# Engineering a nanobody against a Pararobbsia protein

The target was a surface-adhesin protein E-like domain-containing protein from Pararobbsia.

Target sequence: MRVFWKCVIPMVLVGVAGVAHATKWVRLSAAPDLSFSVDTDSVMKDEDGYINYLTLTTWKDPANPPGATAPVASAVTRYKMDCSRRQSMAIDAHYVGADGSPAGVHSFPPNAWTPVAPGTVVDAIYSKIC

Starting nanobody, numbered sequentially along the chain: QVQLVESGGGSVQPGGSLRLSCVVSGYTLSDYYNGWFRQVPGKGLEWVSGINPGGDKTYYADSVKGRFTISQDNAKNTVYLQMNSLKPEDTAMYYCAALDFREPFLPDQWYWGKGTQVTVSS

Predicted structure:
């Protein structure tokens, strides 16, 4: 089994008390206008048996996703995966502007599980962490 | 705007066949992952079959593999699901769905049809 996180994180946010673990963003896909990565060191099983993980979306041009309070350059999104039912859901997202300042948060609808369809990026995550 | 309209559902006896059609508009079939989901009342949504952007790979749930065939006709903007050797457990509302394959951040970006009922009973 691989160890997916460390004690120290490089911080890009202003004035944030650091969480002491390593971050390892692995790019999964890119389109002309965005890229998508998973933090392989964030993978952790919660009390309910779901696998939690973080993703990073980076927009080449600033975006305005739900919950944005300013133009968004990147988002860290927290997901959980039900490996036994092959379903995933997003929990929340935290946005950062191009200048590194906070640009909003978004909470996804509770219990909004979606089946993991083979051949999608979420399926690639499922195969790696389940 | 993206629209998906299913047809071809109905009632059949076990062992019968149906062909579902999904006529789409507002997008190009080959730019999207196109698929079929189903739902039995009181149960969760189940993925059934998919076809990747470009149409060169097809995917099936284990419960339907060998019995169902997904295909698409780009000239007619139509996705098909040929369902053979139908069983009572295939009874469900069937939904056509499309996913912009390039938008992995938004996993709830599936576009859905309104569904077509398939009933398999003796």
């Amino acid at each position: 089994m691989r160890v997916f996180w460390k004690c120290v994180i490089p911080m890009v946010l202003v004035g944030v008390a650091g969480v002491a673990h390593a971050t390892k963003w692995v790019r999964l896909s890119a389109a002309p206008d965005l890229s998508f990565s998973v933090d392989t060191d964030s993978v952790m099983k919660d009390e309910d048996g779901y696998i939690n993980y973080l993703t990073l979306t980076t927009w080449k041009d600033p975006a305005n996703p739900p919950g944005a309070t300013a133009p968004v350059a990147s988002a860290v999104t927290r997901y959980k995966m039900d490996c036994s039912r092959r379903q995933s859901m997003a929990i929340d997202a935290h946005y950062v502007g191009a200048d590194g300042s906070p640009a909003g948060v978004h909470s996804f609808p509770p219990n909004a599980w979606t089946p993991v369809a083979p051949g999608t990026v979420v399926d690639a995550i499922y195969s790696k962490i389940c | 705007q993206v629209q998906l309209v299913e047809s071809g559902g109905g009632s059949v006896q076990p062992g019968g066949s149906l062909r579902l059609s999904c006529v789409v508009s507002g997008y190009t079939l080959s730019d999207y992952y196109n698929g079929w989901f189903r739902q039995v009342p009181g149960k969760g949504l189940e993925w059934v079959s998919g076809i990747n952007p470009g149409g060169d790979k097809t995917y099936y749930a284990d419960s339907v593999k060998g019995r169902f065939t997904i295909s698409q006709d780009n000239a007619k903007n139509t996705v098909y699901l040929q369902m053979n050797s139908l069983k009572p457990e295939d009874t469900a509302m069937y939904y056509c769905a499309a996913l912009d394959f390039r938008e992995p951040f938004l996993p709830d970006q599936w576009y859905w049809g309104k569904g077509t009922q398939v009933t398999v009973s003796s």

All structures and changes in binding described here were computed, and none was checked by measurement.

## CDR1 and CDR2 at the target's proline–glycine loop

According to the prediction, the Y59L variant bound far worse than the reference, the best design so far and at this point the starting nanobody. The binder's Tyr59, in CDR2, had rested against Pro118 and Gly119 in a target loop. With leucine, the complex could not be modelled reliably. A flat aromatic ring probably suits proline and the exposed backbone of glycine better than a branched side chain does.

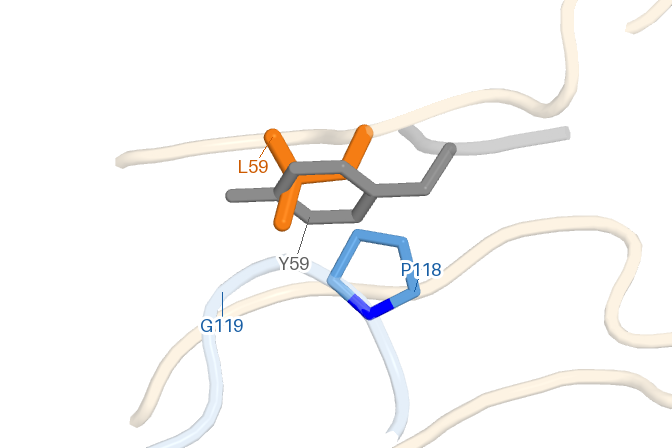
Y59L beside target Pro118 and Gly119, with the old side chain in gray, the new one in orange and target residues in blue. Throughout, dashed lines are the polar contacts of just the one model drawn; a bond that most other predictions lack is treated as absent in the text.

The predicted affinity conferred by Y33D, Y59D and R102L together fell far below that of the reference. The binder's Tyr33, in CDR1, had lain along target Ala117 to Thr120 and hydrogen-bonded to the Pro118 backbone, while its Arg102, in CDR3, only grazed target Ala31 and Leu34. No dependable binding arrangement emerged. Replacing both rings with short, charged side chains at an uncharged loop is a plausible cause, though the substitutions were not separated.

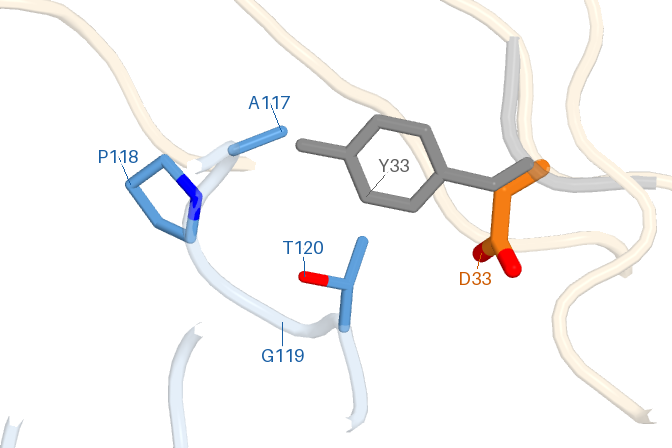
Y33D near target Ala117 to Thr120, with the variant superimposed on the reference pose.

In the Y33L variant, computed recognition of the target was far poorer, and the binder's placement became uncertain. Leucine is hydrophobic but has neither a ring to cover the target loop nor a polar group to bond with its backbone. Either loss could have mattered.

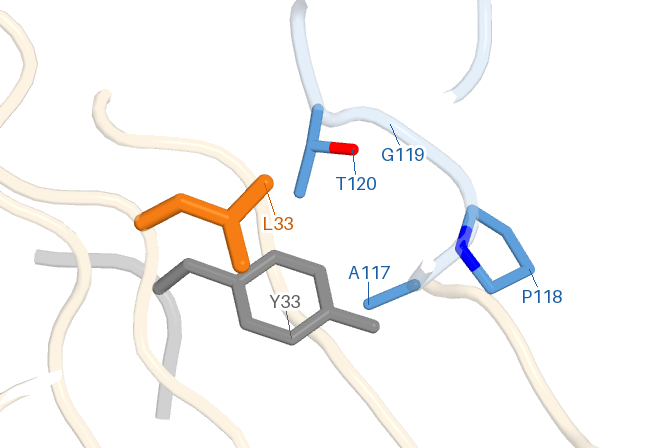
Y33L beside target Ala117, Pro118, Gly119 and Thr120.

## CDR3 and CDR2 around the same loop

The variant combining F101N, R102W and W110V in CDR3 was predicted to bind far worse than the reference. The binder's Phe101 had contacted target Thr120, and its Trp110 had contacted target Ala117. Both aromatic groups were removed while a bulky one entered the lightly engaged position 102. The resulting model was too uncertain to apportion the loss.

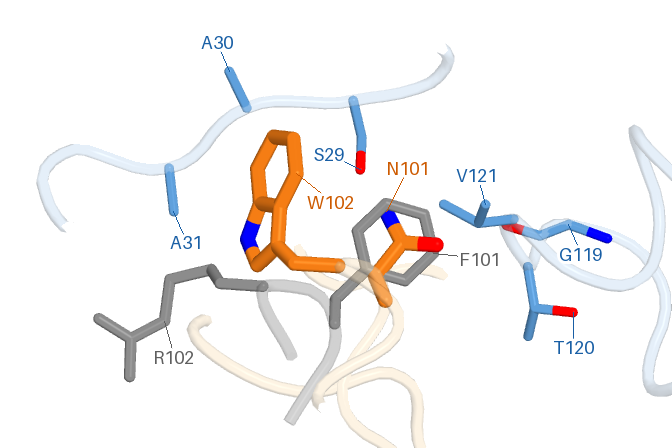
R102W and F101N near target Ser29 to Ala31 and Gly119 to Val121, with the variant superimposed on the reference pose.

With W110I alone, modelled affinity trailed that of the reference, and again no trustworthy complex was obtained. Isoleucine kept the hydrophobic character of the position, so the breadth of the tryptophan ring may have been what allowed it to cover the target's small Ala117.

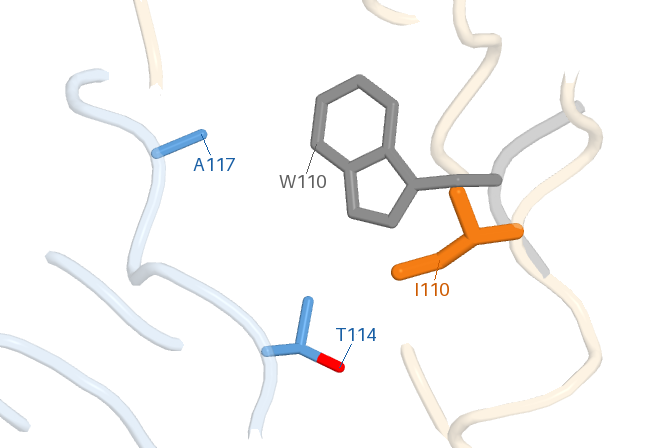
W110I beside target Thr114 and Ala117.

In the Y59I variant, predicted recognition was far poorer. Like leucine, isoleucine left the binder without a well-defined position on the target. This supported the inference that hydrophobicity alone could not replace the ring lying over target Pro118 and Gly119.

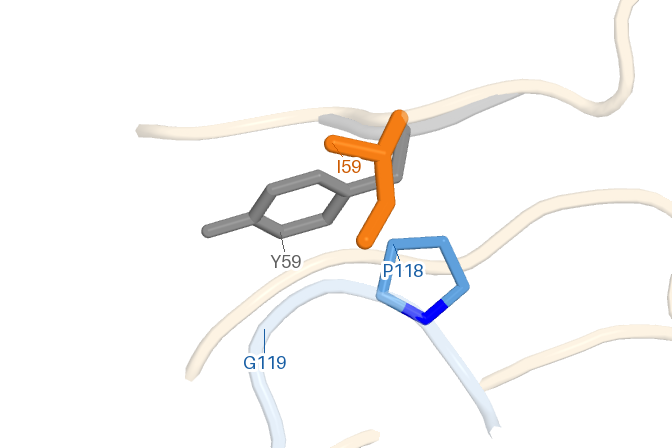
Y59I near target Pro118 and Gly119, with the variant superimposed on the reference pose.

## CDR3 across the target's strands

According to the prediction, the P104S variant bound better than the reference. The binder's Pro104 had pressed against Leu34 and Phe36 on a target strand, whereas serine only brushed them. New contacts appeared nearby: the binder's Phe105 formed a backbone hydrogen bond to target Thr57 and met target Pro66, and its Pro107 reached target Val121. Proline restricts the backbone, so its removal may have let CDR3 settle more favorably. This variant became the reference.

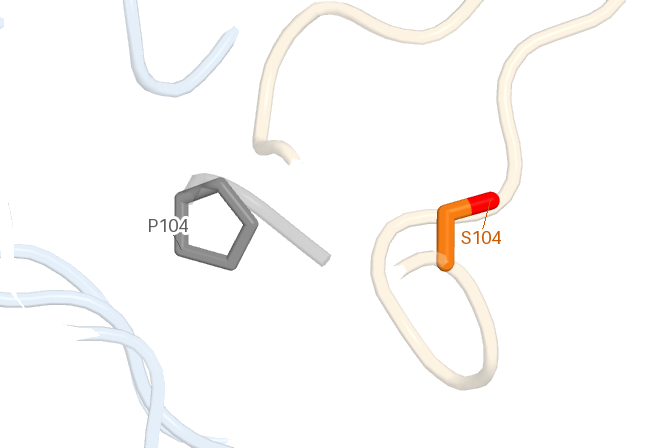
P104S, with the previous binder superimposed on the new pose and no target residue near enough to be drawn.

The computed affinity conferred by Y59M, P107T and D108K lay far below that of the new reference. The binder's Pro107 had nestled among target Phe36, Tyr79, Val121 and Val122. Its Asp108 had hydrogen-bonded to target Tyr79 and Ser88 and also contacted Val122. The variant put a polar group in a hydrophobic site, reversed the neighboring charge and removed the CDR2 ring. Any of these could have contributed, and no reliable complex remained to examine.

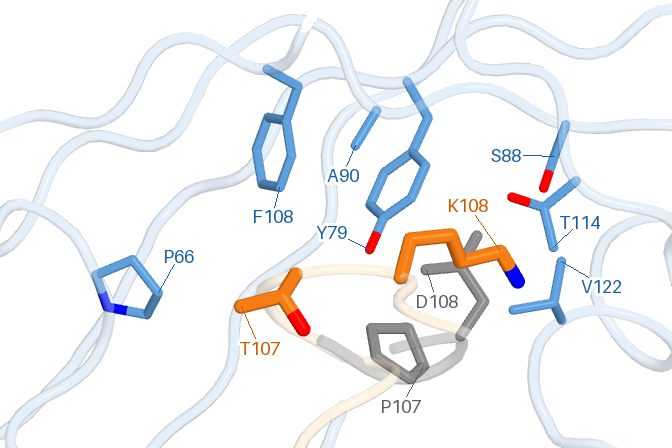
D108K and P107T among target residues including Tyr79, Ser88, Phe108 and Val122.

## CDR2 and CDR3 across loop, helix and strands

When Y59I was made in the Ser104 background, predicted recognition was again far poorer. This time the contacts could be followed: isoleucine still met target Pro118 but lost Gly119. The binder's Pro107 also left target Val121. New contacts from binder Phe101 to target Val121 and from binder Trp112 to target Pro115 apparently did not compensate.

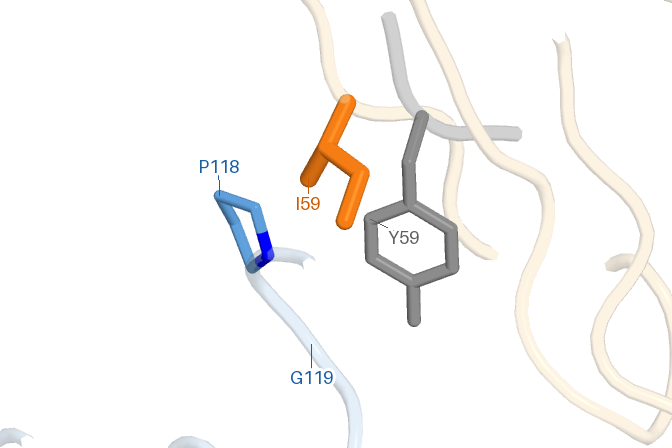
Y59I in the Ser104 background, beside target Pro118 and Gly119.

The variant carrying F101Y, E103L and W110Y was predicted to bind about as well as the reference. The binder's Phe101 had only skimmed target Leu34 and Phe36, whereas Tyr101 lay against Val121 in a target helix. Leu103 made no lasting contact, where glutamate had grazed target Leu34. Tyr110 met target Thr114 in place of Ala117 and Thr120. Gains and losses may have cancelled, and the substitutions were not carried forward.

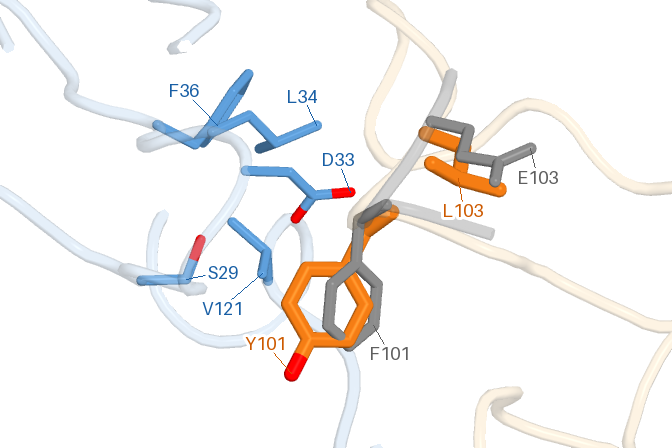
F101Y and E103L near target Ser29, Asp33, Leu34, Phe36 and Val121.

Modelled affinity with Y59M, F105I and P107L fell far short of that of the reference. The binder's Phe105 had occupied a largely aromatic and proline-lined site formed by target Trp59, Pro65, Pro66, Ala93, Tyr95 and Phe108. All the replacements were hydrophobic, yet the binder could no longer be placed with confidence. Shape probably mattered, but the simultaneous loss of Tyr59 prevented a separate judgment of either CDR3 substitution.

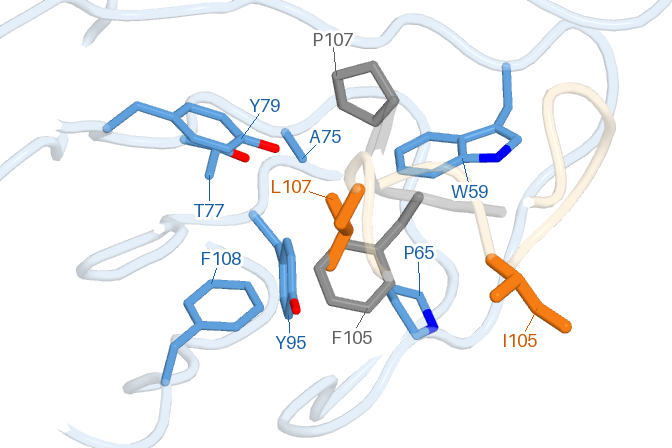
F105I and P107L among target residues including Trp59, Pro65, Tyr79, Tyr95 and Phe108.

In the Y59N variant, computed recognition was poorer. Asparagine made only glancing contact with target Pro118, and both it and the binder's Tyr33 lost touch with target Gly119. A smaller side chain again seemed unable to cover the loop. The contacts did not explain why the penalty was milder than with isoleucine.

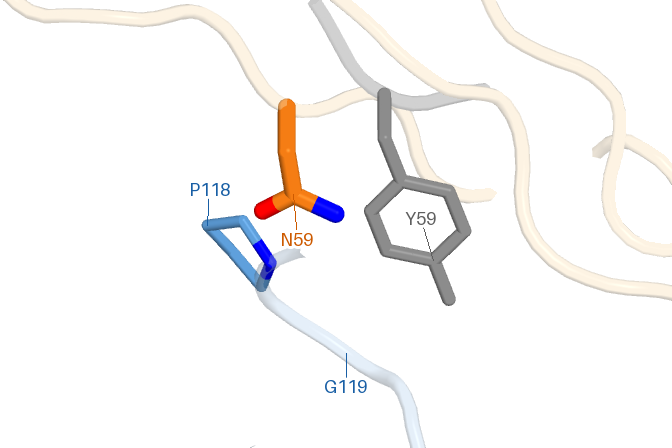
Y59N beside target Pro118 and Gly119.

According to the prediction, the P107E variant bound far worse than the reference. Glutamate left the hydrophobic site that proline had filled and only brushed target Pro66 and Phe108. The binder's Phe105 lost its hydrogen bond to target Thr57 and its contacts with target Pro66 and Tyr95, although binder Phe101 and Arg102 gained contacts with target Val121 and Leu34, respectively. The site probably could not accommodate a longer, charged side chain, and CDR3 appeared to rearrange.

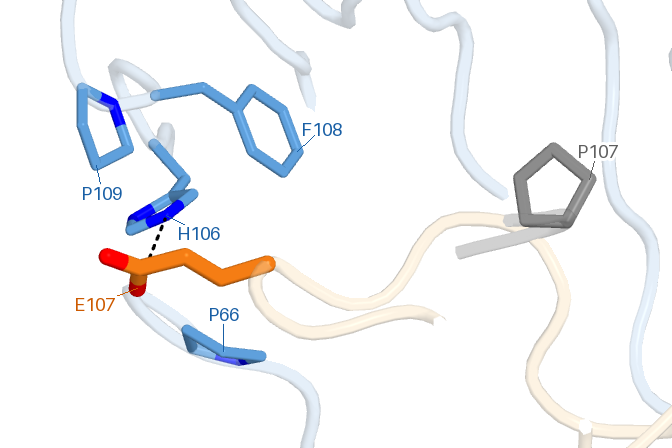
P107E near target Pro66, His106, Phe108 and Pro109, with the reference binder superimposed on the variant's pose.

## CDR1 and the span of CDR3

The predicted affinity conferred by Y33Q, R102V and F105Y trailed that of the reference. Gln33 preserved the hydrogen bond to the target's Pro118 backbone but gave up tyrosine's contacts along the loop. Val102 only skimmed the target, where arginine had rested on Ala31. Tyr105 kept its bond to target Thr57 but exchanged Ala93, Tyr95 and Phe108 for Ala63 and Asn64. The binder's Asp108 also lost target Tyr79, while its Phe101 gained target Val121. Reduced aromatic contact may explain the decline, but no single substitution could be held responsible.

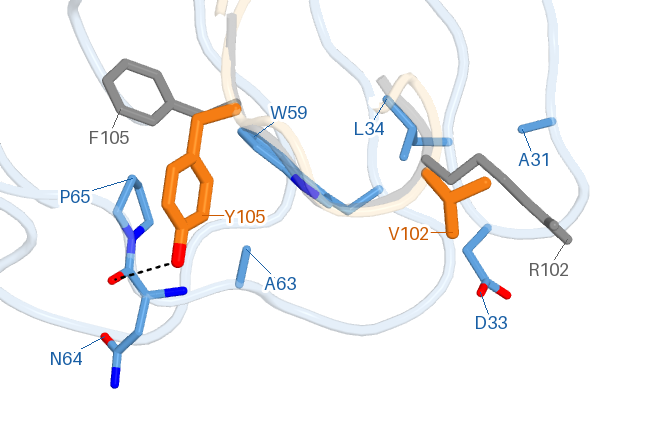
F105Y and R102V near target residues including Ala31, Leu34, Trp59, Asn64 and Pro65.

In the L99A variant, modelled recognition was poorer. The binder's Leu99, early in CDR3, had leaned against target Thr120, and alanine made no persistent contact. Its methyl group was presumably too short to reach the target.

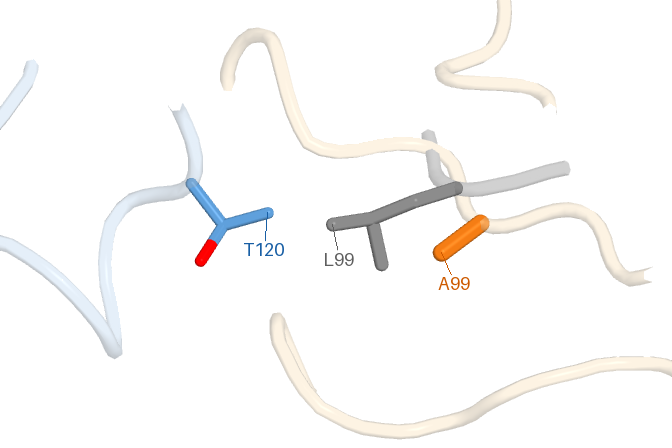
L99A beside target Thr120.

The P107W variant was predicted to bind worse than the reference. Of proline's target partners, tryptophan retained only a light contact with Tyr79. The binder's Phe105 gained a backbone hydrogen bond to that tyrosine but lost target Pro66 and Phe108, and the binder's Asp108 lost its own bond to Tyr79. Together with the glutamate result, this suggested that the site suited proline's compact shape or its constraint on the backbone.

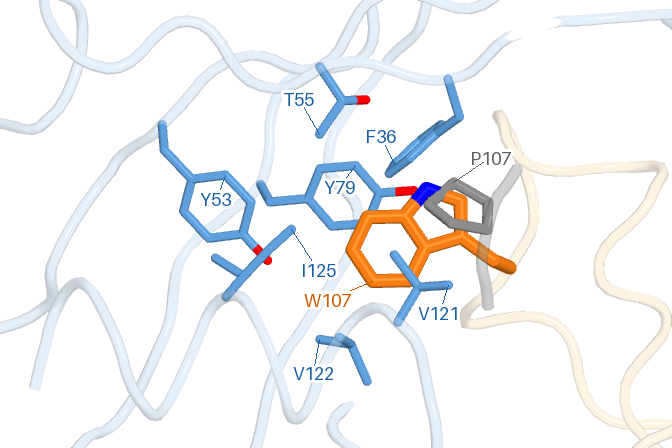
P107W among target residues including Phe36, Tyr79, Val121 and Val122.

The computed affinity conferred by F101Y, E103R and S104G exceeded that of the reference. The binder's Tyr101 lay against target Phe36 and Val121 and hydrogen-bonded to the Val121 backbone, a bond that phenylalanine had not made. Arg103 had no lasting target contact, and Gly104, like serine, only grazed target Leu34 and Phe36. Glycine's flexibility may have helped the tyrosine find its place. However, F101Y had also appeared in a neutral combination, so the gain could be assigned only to the set, which was carried forward.

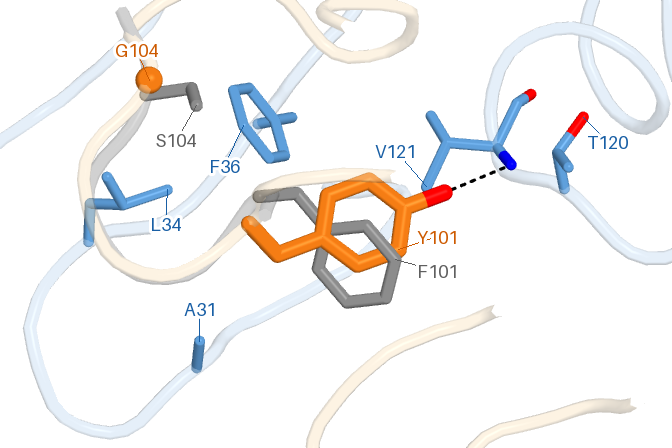
F101Y and S104G near target Ala31, Leu34, Phe36, Thr120 and Val121.

## The whole interface

This last variant was the best overall. It differed from the starting nanobody by F101Y, E103R and P104G, the last reached by way of serine. It was predicted to bind far better than the start, and its interface was modelled with confidence.

Final sequence: QVQLVESGGGSVQPGGSLRLSCVVSGYTLSDYYNGWFRQVPGKGLEWVSGINPGGDKTYYADSVKGRFTISQDNAKNTVYLQMNSLKPEDTAMYYCAALDYRRGFLPDQWYWGKGTQVTVSS

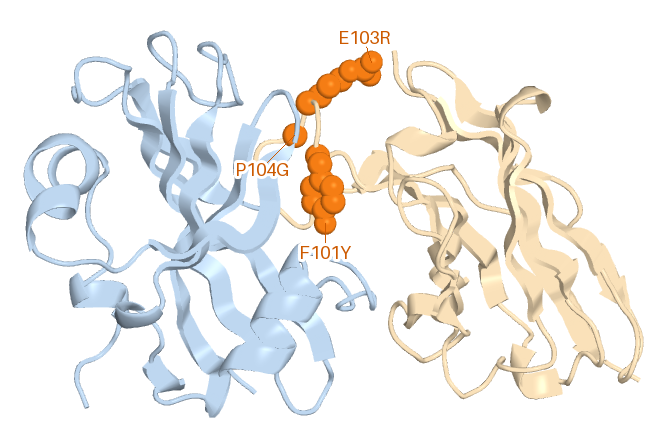
The final complex, with the target in pale blue, the binder in pale orange and side chains that differ from the start as orange spheres.

At the target loop from Pro115 to Thr120, the predictions favored broad aromatic cover. The binder's Tyr33 supplied a ring and a hydrogen bond to the Pro118 backbone, Tyr59 covered Pro118 and Gly119, Trp110 covered Ala117, and Leu99 reached Thr120. Framework residues Phe37, Leu45 and Trp47 also lined this loop, but were never varied.

Across the target's strands and helix, the predictions favored compact Pro107 against target Phe36, Tyr79, Val121 and Val122. The best design also placed Phe105 beside target Trp59, Leu106 against target Thr77, Tyr79 and Phe108, and Asp108 in hydrogen bonds with target Tyr79 and Ser88. Its Tyr101 bonded to the target's Val121 backbone. None of these last residues was tested alone. At binder position 104, a small, flexible residue was preferred to proline, even at the cost of direct contact.

The predictions argued against non-aromatic replacements at binder positions 33, 59 and 110, against shortening Leu99, and against a charged or bulky side chain at position 107.